# A minibinder against an ASCH domain-containing protein

The target is an ASCH domain-containing protein from Comamonadaceae.

Target sequence: MKALSVRQPWAWLIVNGYKPVENRTWETLYRGPVLMHASKTMTAADFEACQIFLASDPLTRHLVDVLPQPLYLPRGGIVGRADVVACQRAHESPFFVGPFGHVLANARPLPFTPLTGRLGYFNASGVWS

Starting binder sequence: MEEQLKRIISKEFAEKRIKRIFKEMPDLTEEEKKDLGGAALKVFEDSDGKPTDLEFMKGVKDFYEKLDKKRQ

Predicted starting complex, target first:
């Protein structure tokens, strides 16, 4: 199964159904199931940037209070799954920044499974269906 | 995705973000709309015309904090 690496707390927002689009500088033709991999790295600045992002839009301001503290955000492994359903240059979600939105549906959390991340959509050896 | 928040934004891009806020908050008064426009201008002035998207978002966040206080 393909996986995609995303930094926390953004991965948490995806797997819990708040963030329906992942922003990348590259287009994808991939469609189908994807495991959400939480990157190993998350600095205090990474976390603060997400808080500022959430606080800057009336549709997401309430999520600042919902976001788990850094200690409770798993990193360096699989944290959930979704389906890649489109790749677009525009999206209505406040989470869309562009230039490409990889559109996600049916997001759900999964039990944490440690895994080394890789660039792009990668094959998750040993983590199958 | 965080790297994209470090990109320098244009005034055109900032105007699109502001117009979306007006659409999503139809009860903003004309004075409150001016306050948001003023906050955006201050971000551009403070960044010598080259704000990052994150810097702009911080200015918008400060606007909401002031708005919430006024509406209390």
């Amino acid at each position: 199964m393909k996986a995609l690496s995303v930094r926390q707390p953004w991965a948490w927002l995806i797997v819990n159904g708040y963030k329906p689009v992942e922003n990348r500088t590259w287009e994808t033709l991939y469609r189908g199931p994807v495991l959400m991999h939480a990157s190993k790295t998350m600095t205090a600045a990474d976390f603060e940037a997400c808080q500022i992002f959430l606080a800057s839009d009336p549709l997401t301001r309430h999520l600042v209070d919902v976001l788990p503290q850094p200690l409770y955000l798993p990193r360096g492994g699989i944290v959930g799954r979704a389906d890649v359903v489109a790749c677009q240059r525009a999206h209505e979600s406040p989470f869309f920044v562009g230039p490409f939105g990889h559109v996600l549906a049916n997001a759900r959390p999964l039990p944490f499974t440690p895994l080394t991340g890789r660039l792009g959509y990668f094959n998750a050896s040993g983590v199958w269906s | 995705m965080e790297e994209q928040l470090k990109r320098i934004i244009s005034k055109e891009f900032a105007e699109k973000r502001i117009k979306r806020i007006f659409k999503e908050m139809p009860d903003l008064t004309e004075e409150e709309k001016k306050d948001l426009g003023g906050a955006a201008l201050k971000v551009f002035e403070d960044s010598d015309g080259k704000p990052t998207d994150l810097e702009f978002m911080k200015g918008v966040k400060d606007f909401y904090e002031k708005l919430d206080k006024k509406r209390q």

All structures and binding outcomes described here come from a structure prediction model, and none is measured.

## Where binder helices 2 and 4 meet the target

Trial 1. What happens when methionine 57, in binder helix 4, is changed to phenylalanine?

Prediction: The modelled interface improves greatly. Met57 rests against target Phe53 and Ser56, and Phe57 keeps both while also reaching Val97, probably because its broad ring fills the space better. The binder shifts, bringing its Phe13 against target Val97 and its Arg17 to target Asp57 and Pro94, although its Met1 leaves target Trp10. This design becomes the parent, on which further mutations are made and judged.

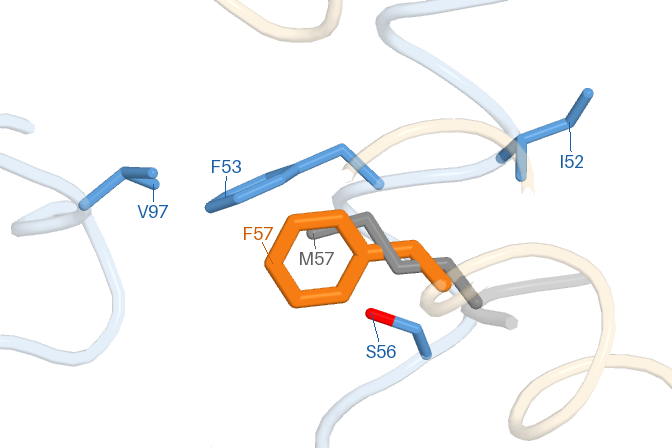
Methionine 57 to phenylalanine, with the old side chain in gray, the new one in orange, and target Ile52, Phe53, Ser56 and Val97 in blue. The close-ups each come from a single predicted structure, whose polar contacts are dashed; some don't hold up in repeat predictions, and the text doesn't count them.

Trial 2. How does the binder respond to changing glutamate 24 to isoleucine, at the end of helix 2?

Prediction: The predicted effect is strongly negative. Glu24 lies against target Leu59, and with isoleucine the model cannot place the binder reliably. A hydrophobic residue might seem a natural partner for leucine, so this contact does not explain the result. The parent stays.

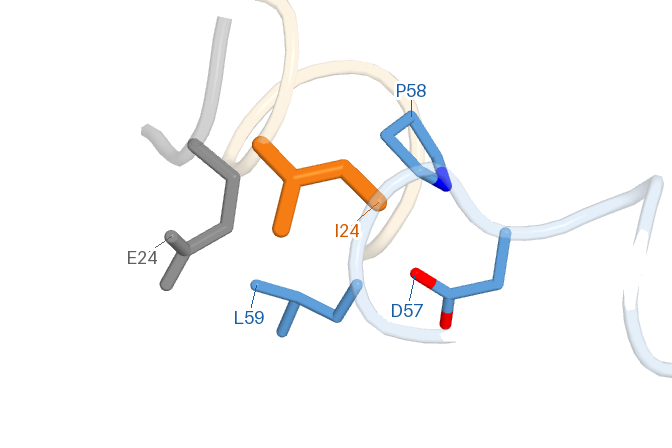
Glutamate 24 to isoleucine, beside target Asp57, Pro58 and Leu59.

Trial 3. What does changing phenylalanine 57 to serine do in binder helix 4?

Prediction: By the model, the variant is far less likely to bind. The ring's contacts with target Phe53, Ser56 and Val97 give way to one with Ile52, and binder Arg17 loses its hold on target Asp57 and Pro94. Serine seems too small and polar for this mostly hydrophobic patch, and Phe57 is retained.

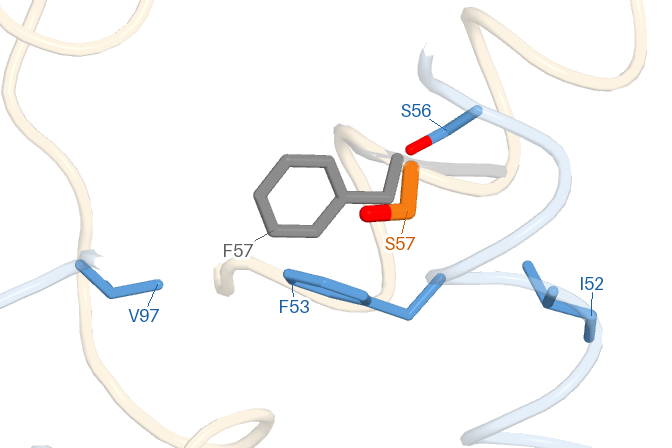
Phenylalanine 57 to serine, with target Ile52, Phe53, Ser56 and Val97.

Trial 4. What follows from changing arginine 17 to leucine in binder helix 2?

Prediction: The modelled interface deteriorates sharply. Arg17 forms a salt bridge with target Asp57, and both leans on target Pro94 and hydrogen-bonds to its backbone. Leucine can make neither polar interaction, which may be why no convincing bound arrangement emerges. The mutation is dropped.

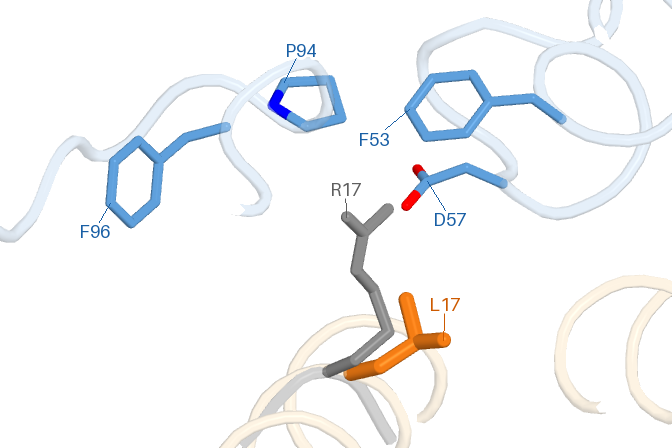
Arginine 17 to leucine, overlaid on the parent's pose, with target Phe53, Asp57, Pro94 and Phe96.

Trial 5. What if binder helix 4 takes two mutations, phenylalanine 57 to leucine and tyrosine 64 to lysine?

Prediction: Together they have a large negative predicted effect. In the parent, Phe57 touches target Phe53, Ser56 and Val97, while Tyr64 covers target Ser56 and Pro58. With both rings gone, the binder's position is uncertain. Lost packing is a plausible cause, but neither mutation can be blamed alone, and neither is kept.

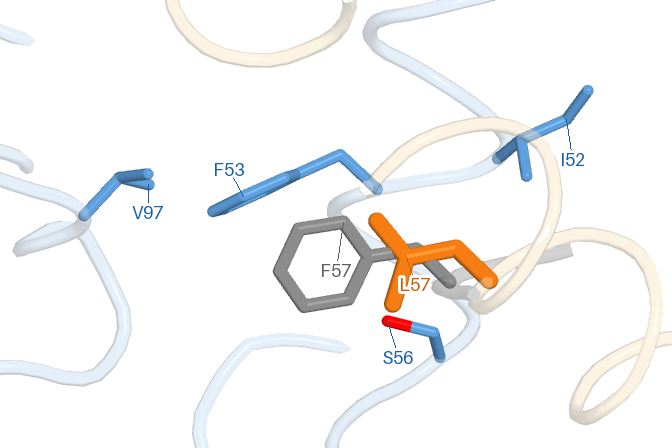
Phenylalanine 57 to leucine, with target Ile52, Phe53, Ser56 and Val97.

Trial 6. How does changing glutamate 24 to proline in binder helix 2 fare?

Prediction: Binding becomes much less likely, by the model. The parent's Glu24 meets target Leu59, whereas the variant has no dependable placement. Proline may distort the helix end, but isoleucine also does badly, suggesting that glutamate supplies something its contact does not reveal. Glu24 remains.

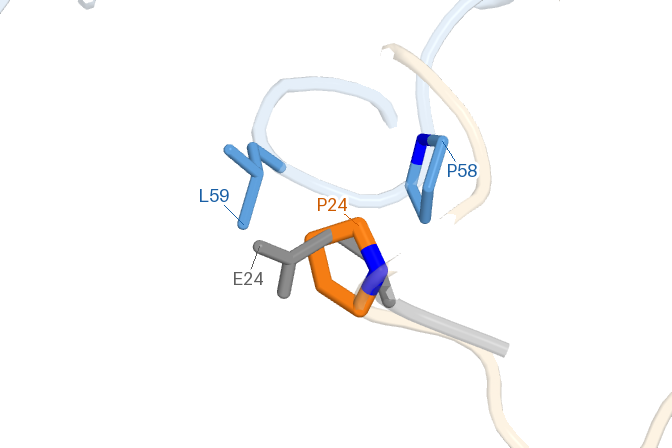
Glutamate 24 to proline, overlaid on the parent's pose, near target Pro58 and Leu59.

Trial 7. What comes of changing arginine 17 to methionine in binder helix 2?

Prediction: The predicted effect is heavily negative, and the parent stands. Methionine is long and flexible, but cannot reproduce arginine's bonds to target Asp57 and the Pro94 backbone, and the model finds no clear docking position. Taken with leucine, this points to a need for arginine's charged tip.

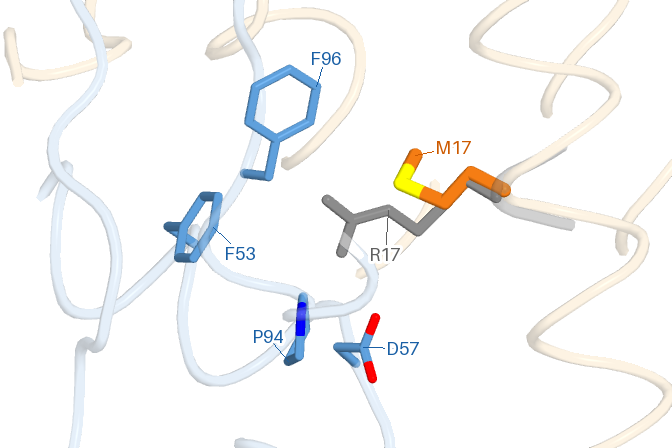
Arginine 17 to methionine, overlaid on the parent's pose, with target Phe53, Asp57, Pro94 and Phe96.

Trial 8. What is the effect of changing phenylalanine 57 to threonine in binder helix 4?

Prediction: The modelled interface deteriorates severely. Without the ring against target Phe53, Ser56 and Val97, the binder cannot be positioned with confidence. Short, branched threonine probably fails to span that patch, and it is also a weak helix former. The parent is unchanged.

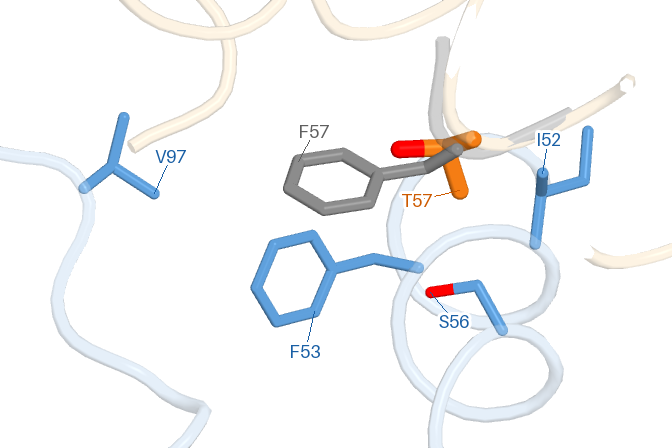
Phenylalanine 57 to threonine, with target Ile52, Phe53, Ser56 and Val97.

Trial 9. What about changing tyrosine 64 to phenylalanine, further along binder helix 4?

Prediction: The predicted effect is strongly positive. Phe64 keeps tyrosine's contacts with target Ser56 and Pro58 and adds Arg61. The side chains differ only by a hydroxyl, so removing it may let the ring settle more snugly, or avoid partly burying a polar group. This variant becomes the parent, carrying Phe57 and Phe64.

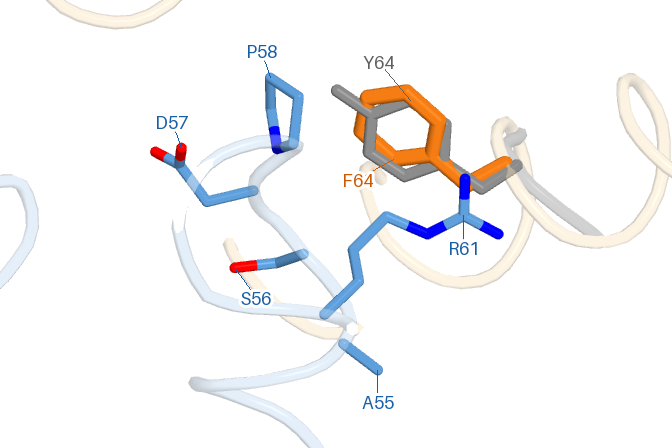
Tyrosine 64 to phenylalanine, with target Ser56, Asp57, Pro58 and Arg61.

Trial 10. With Phe64 in the binder, how does changing phenylalanine 57 to threonine turn out?

Prediction: The model makes this variant far less likely to bind. Thr57 still touches target Phe53 and Ser56 but misses Val97. Binder Gln4 trades target Trp10 and Glu22 for Asn23, and binder Glu2 slips off target Arg24. Reaching across to Val97 appears to be part of the ring's value, and Phe57 stays.

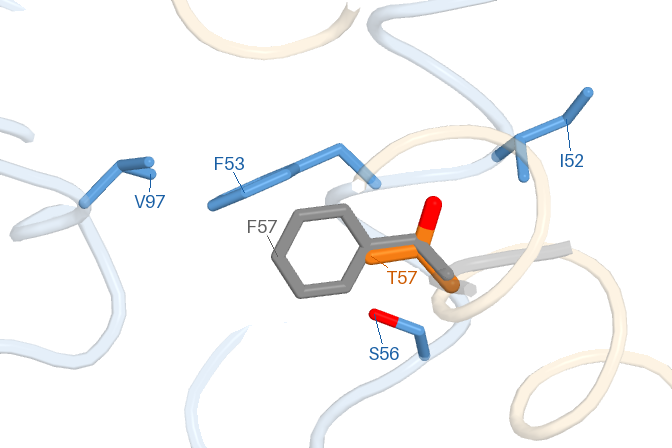
Phenylalanine 57 to threonine in the Phe64 parent, with target Ile52, Phe53, Ser56 and Val97.

## Binder helix 1 and the surface around target Pro58

Trial 11. What happens on changing glutamine 4 to tyrosine in binder helix 1?

Prediction: The predicted effect is roughly neutral. Like glutamine, tyrosine lies against target Trp10 and hydrogen-bonds to target Glu22. The larger side chain seems to do the same job and nothing more, so the parent keeps Gln4.

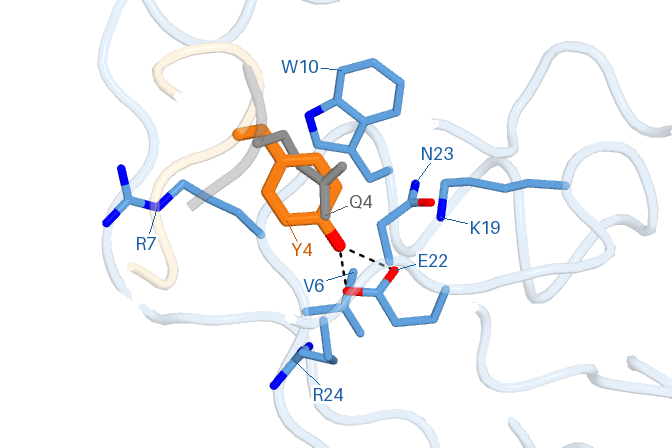
Glutamine 4 to tyrosine, with target residues including Trp10, Glu22, Asn23 and Arg24.

Trial 12. How does binder helix 4 take a change of phenylalanine 64 to proline?

Prediction: The modelled interface deteriorates greatly. Pro64 retains target Ser56, Pro58 and Arg61 and adds Asp57, while binder Glu2 picks up target Thr25. However, binder Val60 leaves target Ser56, and binder Glu24 leaves target Leu59. Proline lacks a backbone hydrogen-bond donor and probably disturbs the helix, besides offering less packing surface. It is not adopted.

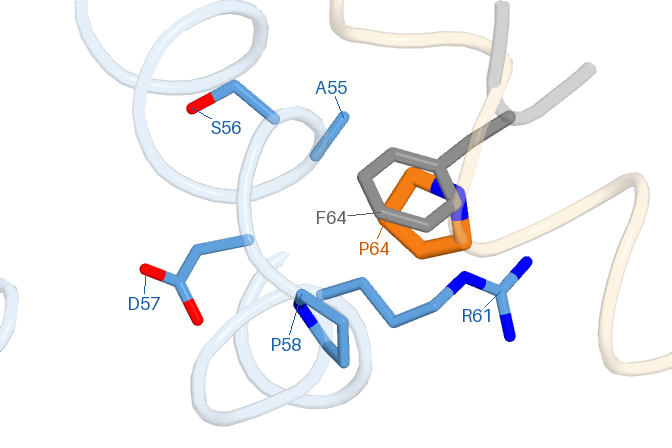
Phenylalanine 64 to proline, with target Ser56, Asp57, Pro58 and Arg61.

Trial 13. What does changing arginine 17 to leucine do in helix 2 of the current parent?

Prediction: The result is a large negative predicted effect. Leucine removes the salt bridge to target Asp57 and the hydrogen bond to target Pro94, and no trustworthy complex is found. Binder Phe64 apparently cannot make up for this, and Arg17 is kept.

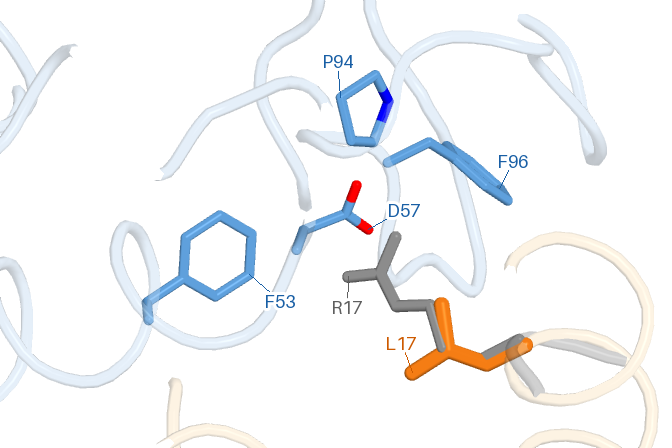
Arginine 17 to leucine, overlaid on the Phe64 parent's pose, with target Phe53, Asp57, Pro94 and Phe96.

Trial 14. What results from changing isoleucine 21 to tyrosine in binder helix 2?

Prediction: The variant is less likely to bind, by the model. Ile21 touches only target Pro58, whereas Tyr21 also meets Asp57 and hydrogen-bonds to the Ser56 backbone. Meanwhile, binder Phe64 loses target Pro58 and Arg61. The two rings may compete for space, making the new contacts a poor trade. Ile21 stays.

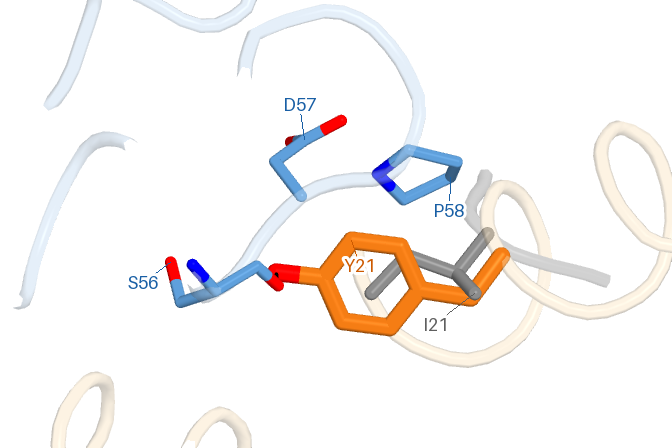
Isoleucine 21 to tyrosine, beside target Ser56, Asp57 and Pro58.

## The binder's amino-terminal region

Trial 15. What if a charge in binder helix 1 is reversed, changing glutamate 2 to lysine?

Prediction: By the model, binding is about as likely as before. Glu2 rests on target Arg24 and hydrogen-bonds to target Trp26, while Lys2 finds no lasting partner. Binder Leu5 also loses target Trp10. These contacts seem to contribute little overall in this parent, which is retained.

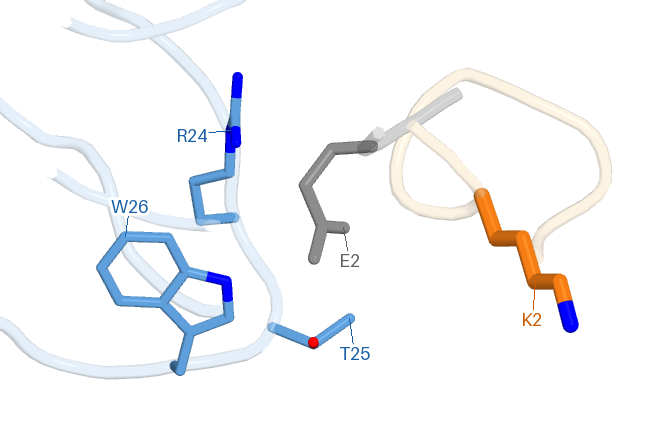
Glutamate 2 to lysine, near target Arg24, Thr25 and Trp26.

Trial 16. How does the binder fare with both glutamate 2 to serine, in helix 1, and phenylalanine 13 to lysine, in helix 2?

Prediction: The modelled interface improves. Ser2 hydrogen-bonds to target Trp10, replacing glutamate's contacts with Arg24 and Trp26. Lys13 lies against target Val97, as phenylalanine does, and adds a hydrogen bond to its backbone. Binder Met1 gains target Trp10, Phe53 and Phe95, although binder Gln4 loses target Trp10 and Glu22, and binder Leu5 loses target Ala49. Seating methionine among aromatic rings may account for the gain, but neither mutation can be credited separately. Both are carried forward.

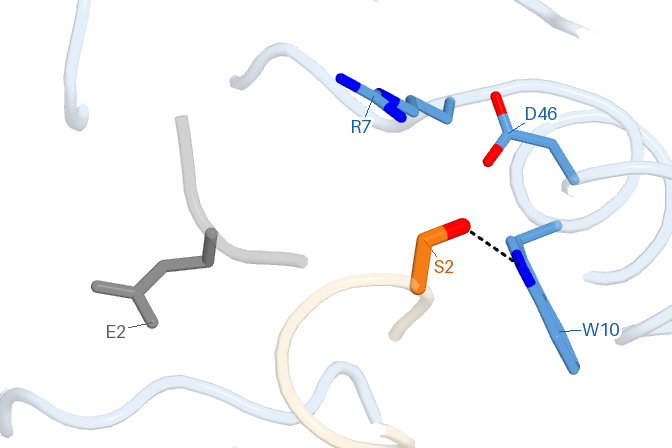
Glutamate 2 to serine, with the old binder overlaid on the new pose, near target Arg7, Trp10 and Asp46.

## The whole interface

The best design comes from trial 16 and combines glutamate 2 to serine, phenylalanine 13 to lysine, methionine 57 to phenylalanine and tyrosine 64 to phenylalanine. Its interface is predicted with confidence, and by the model it is far more likely to bind than the starting design.

Final binder sequence: MSEQLKRIISKEKAEKRIKRIFKEMPDLTEEEKKDLGGAALKVFEDSDGKPTDLEFFKGVKDFFEKLDKKRQ

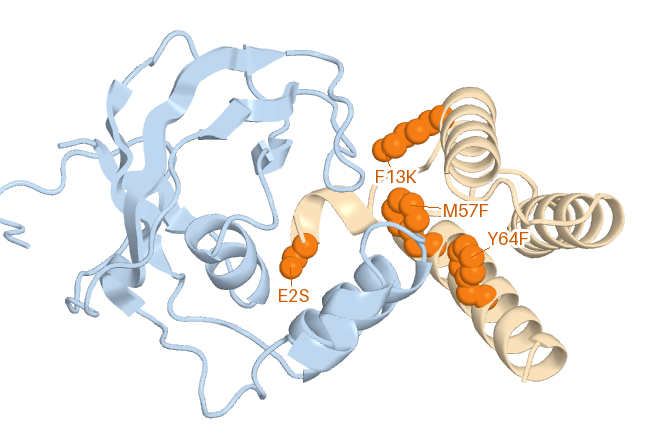
The final complex, with the target in pale blue, the binder in pale orange and the side chains that differ from the start as orange spheres.

The predictions favor a binder anchored by two rings and an arginine. Position 57 does best with phenylalanine, which spans target Phe53, Ser56 and Val97. Position 64 prefers phenylalanine to tyrosine against target Ser56, Pro58 and Arg61. Position 17 calls for arginine, which pairs with target Asp57 and bonds to the Pro94 backbone.

Around these, the model favors keeping binder Ile21 and Glu24 beside target Pro58 and Leu59. It also favors binder Ser2 and Lys13 as a pair, with Met1 lying against the target's aromatic residues. Helix 1 looks more tolerant, accepting lysine at position 2 or tyrosine at position 4 with little change.

The predictions argue against small polar residues at binder position 57, hydrophobic replacements at 17, isoleucine or proline at 24, and proline at 64. They also discourage tyrosine at 21, where extra contacts appear to come at the expense of a neighboring anchor.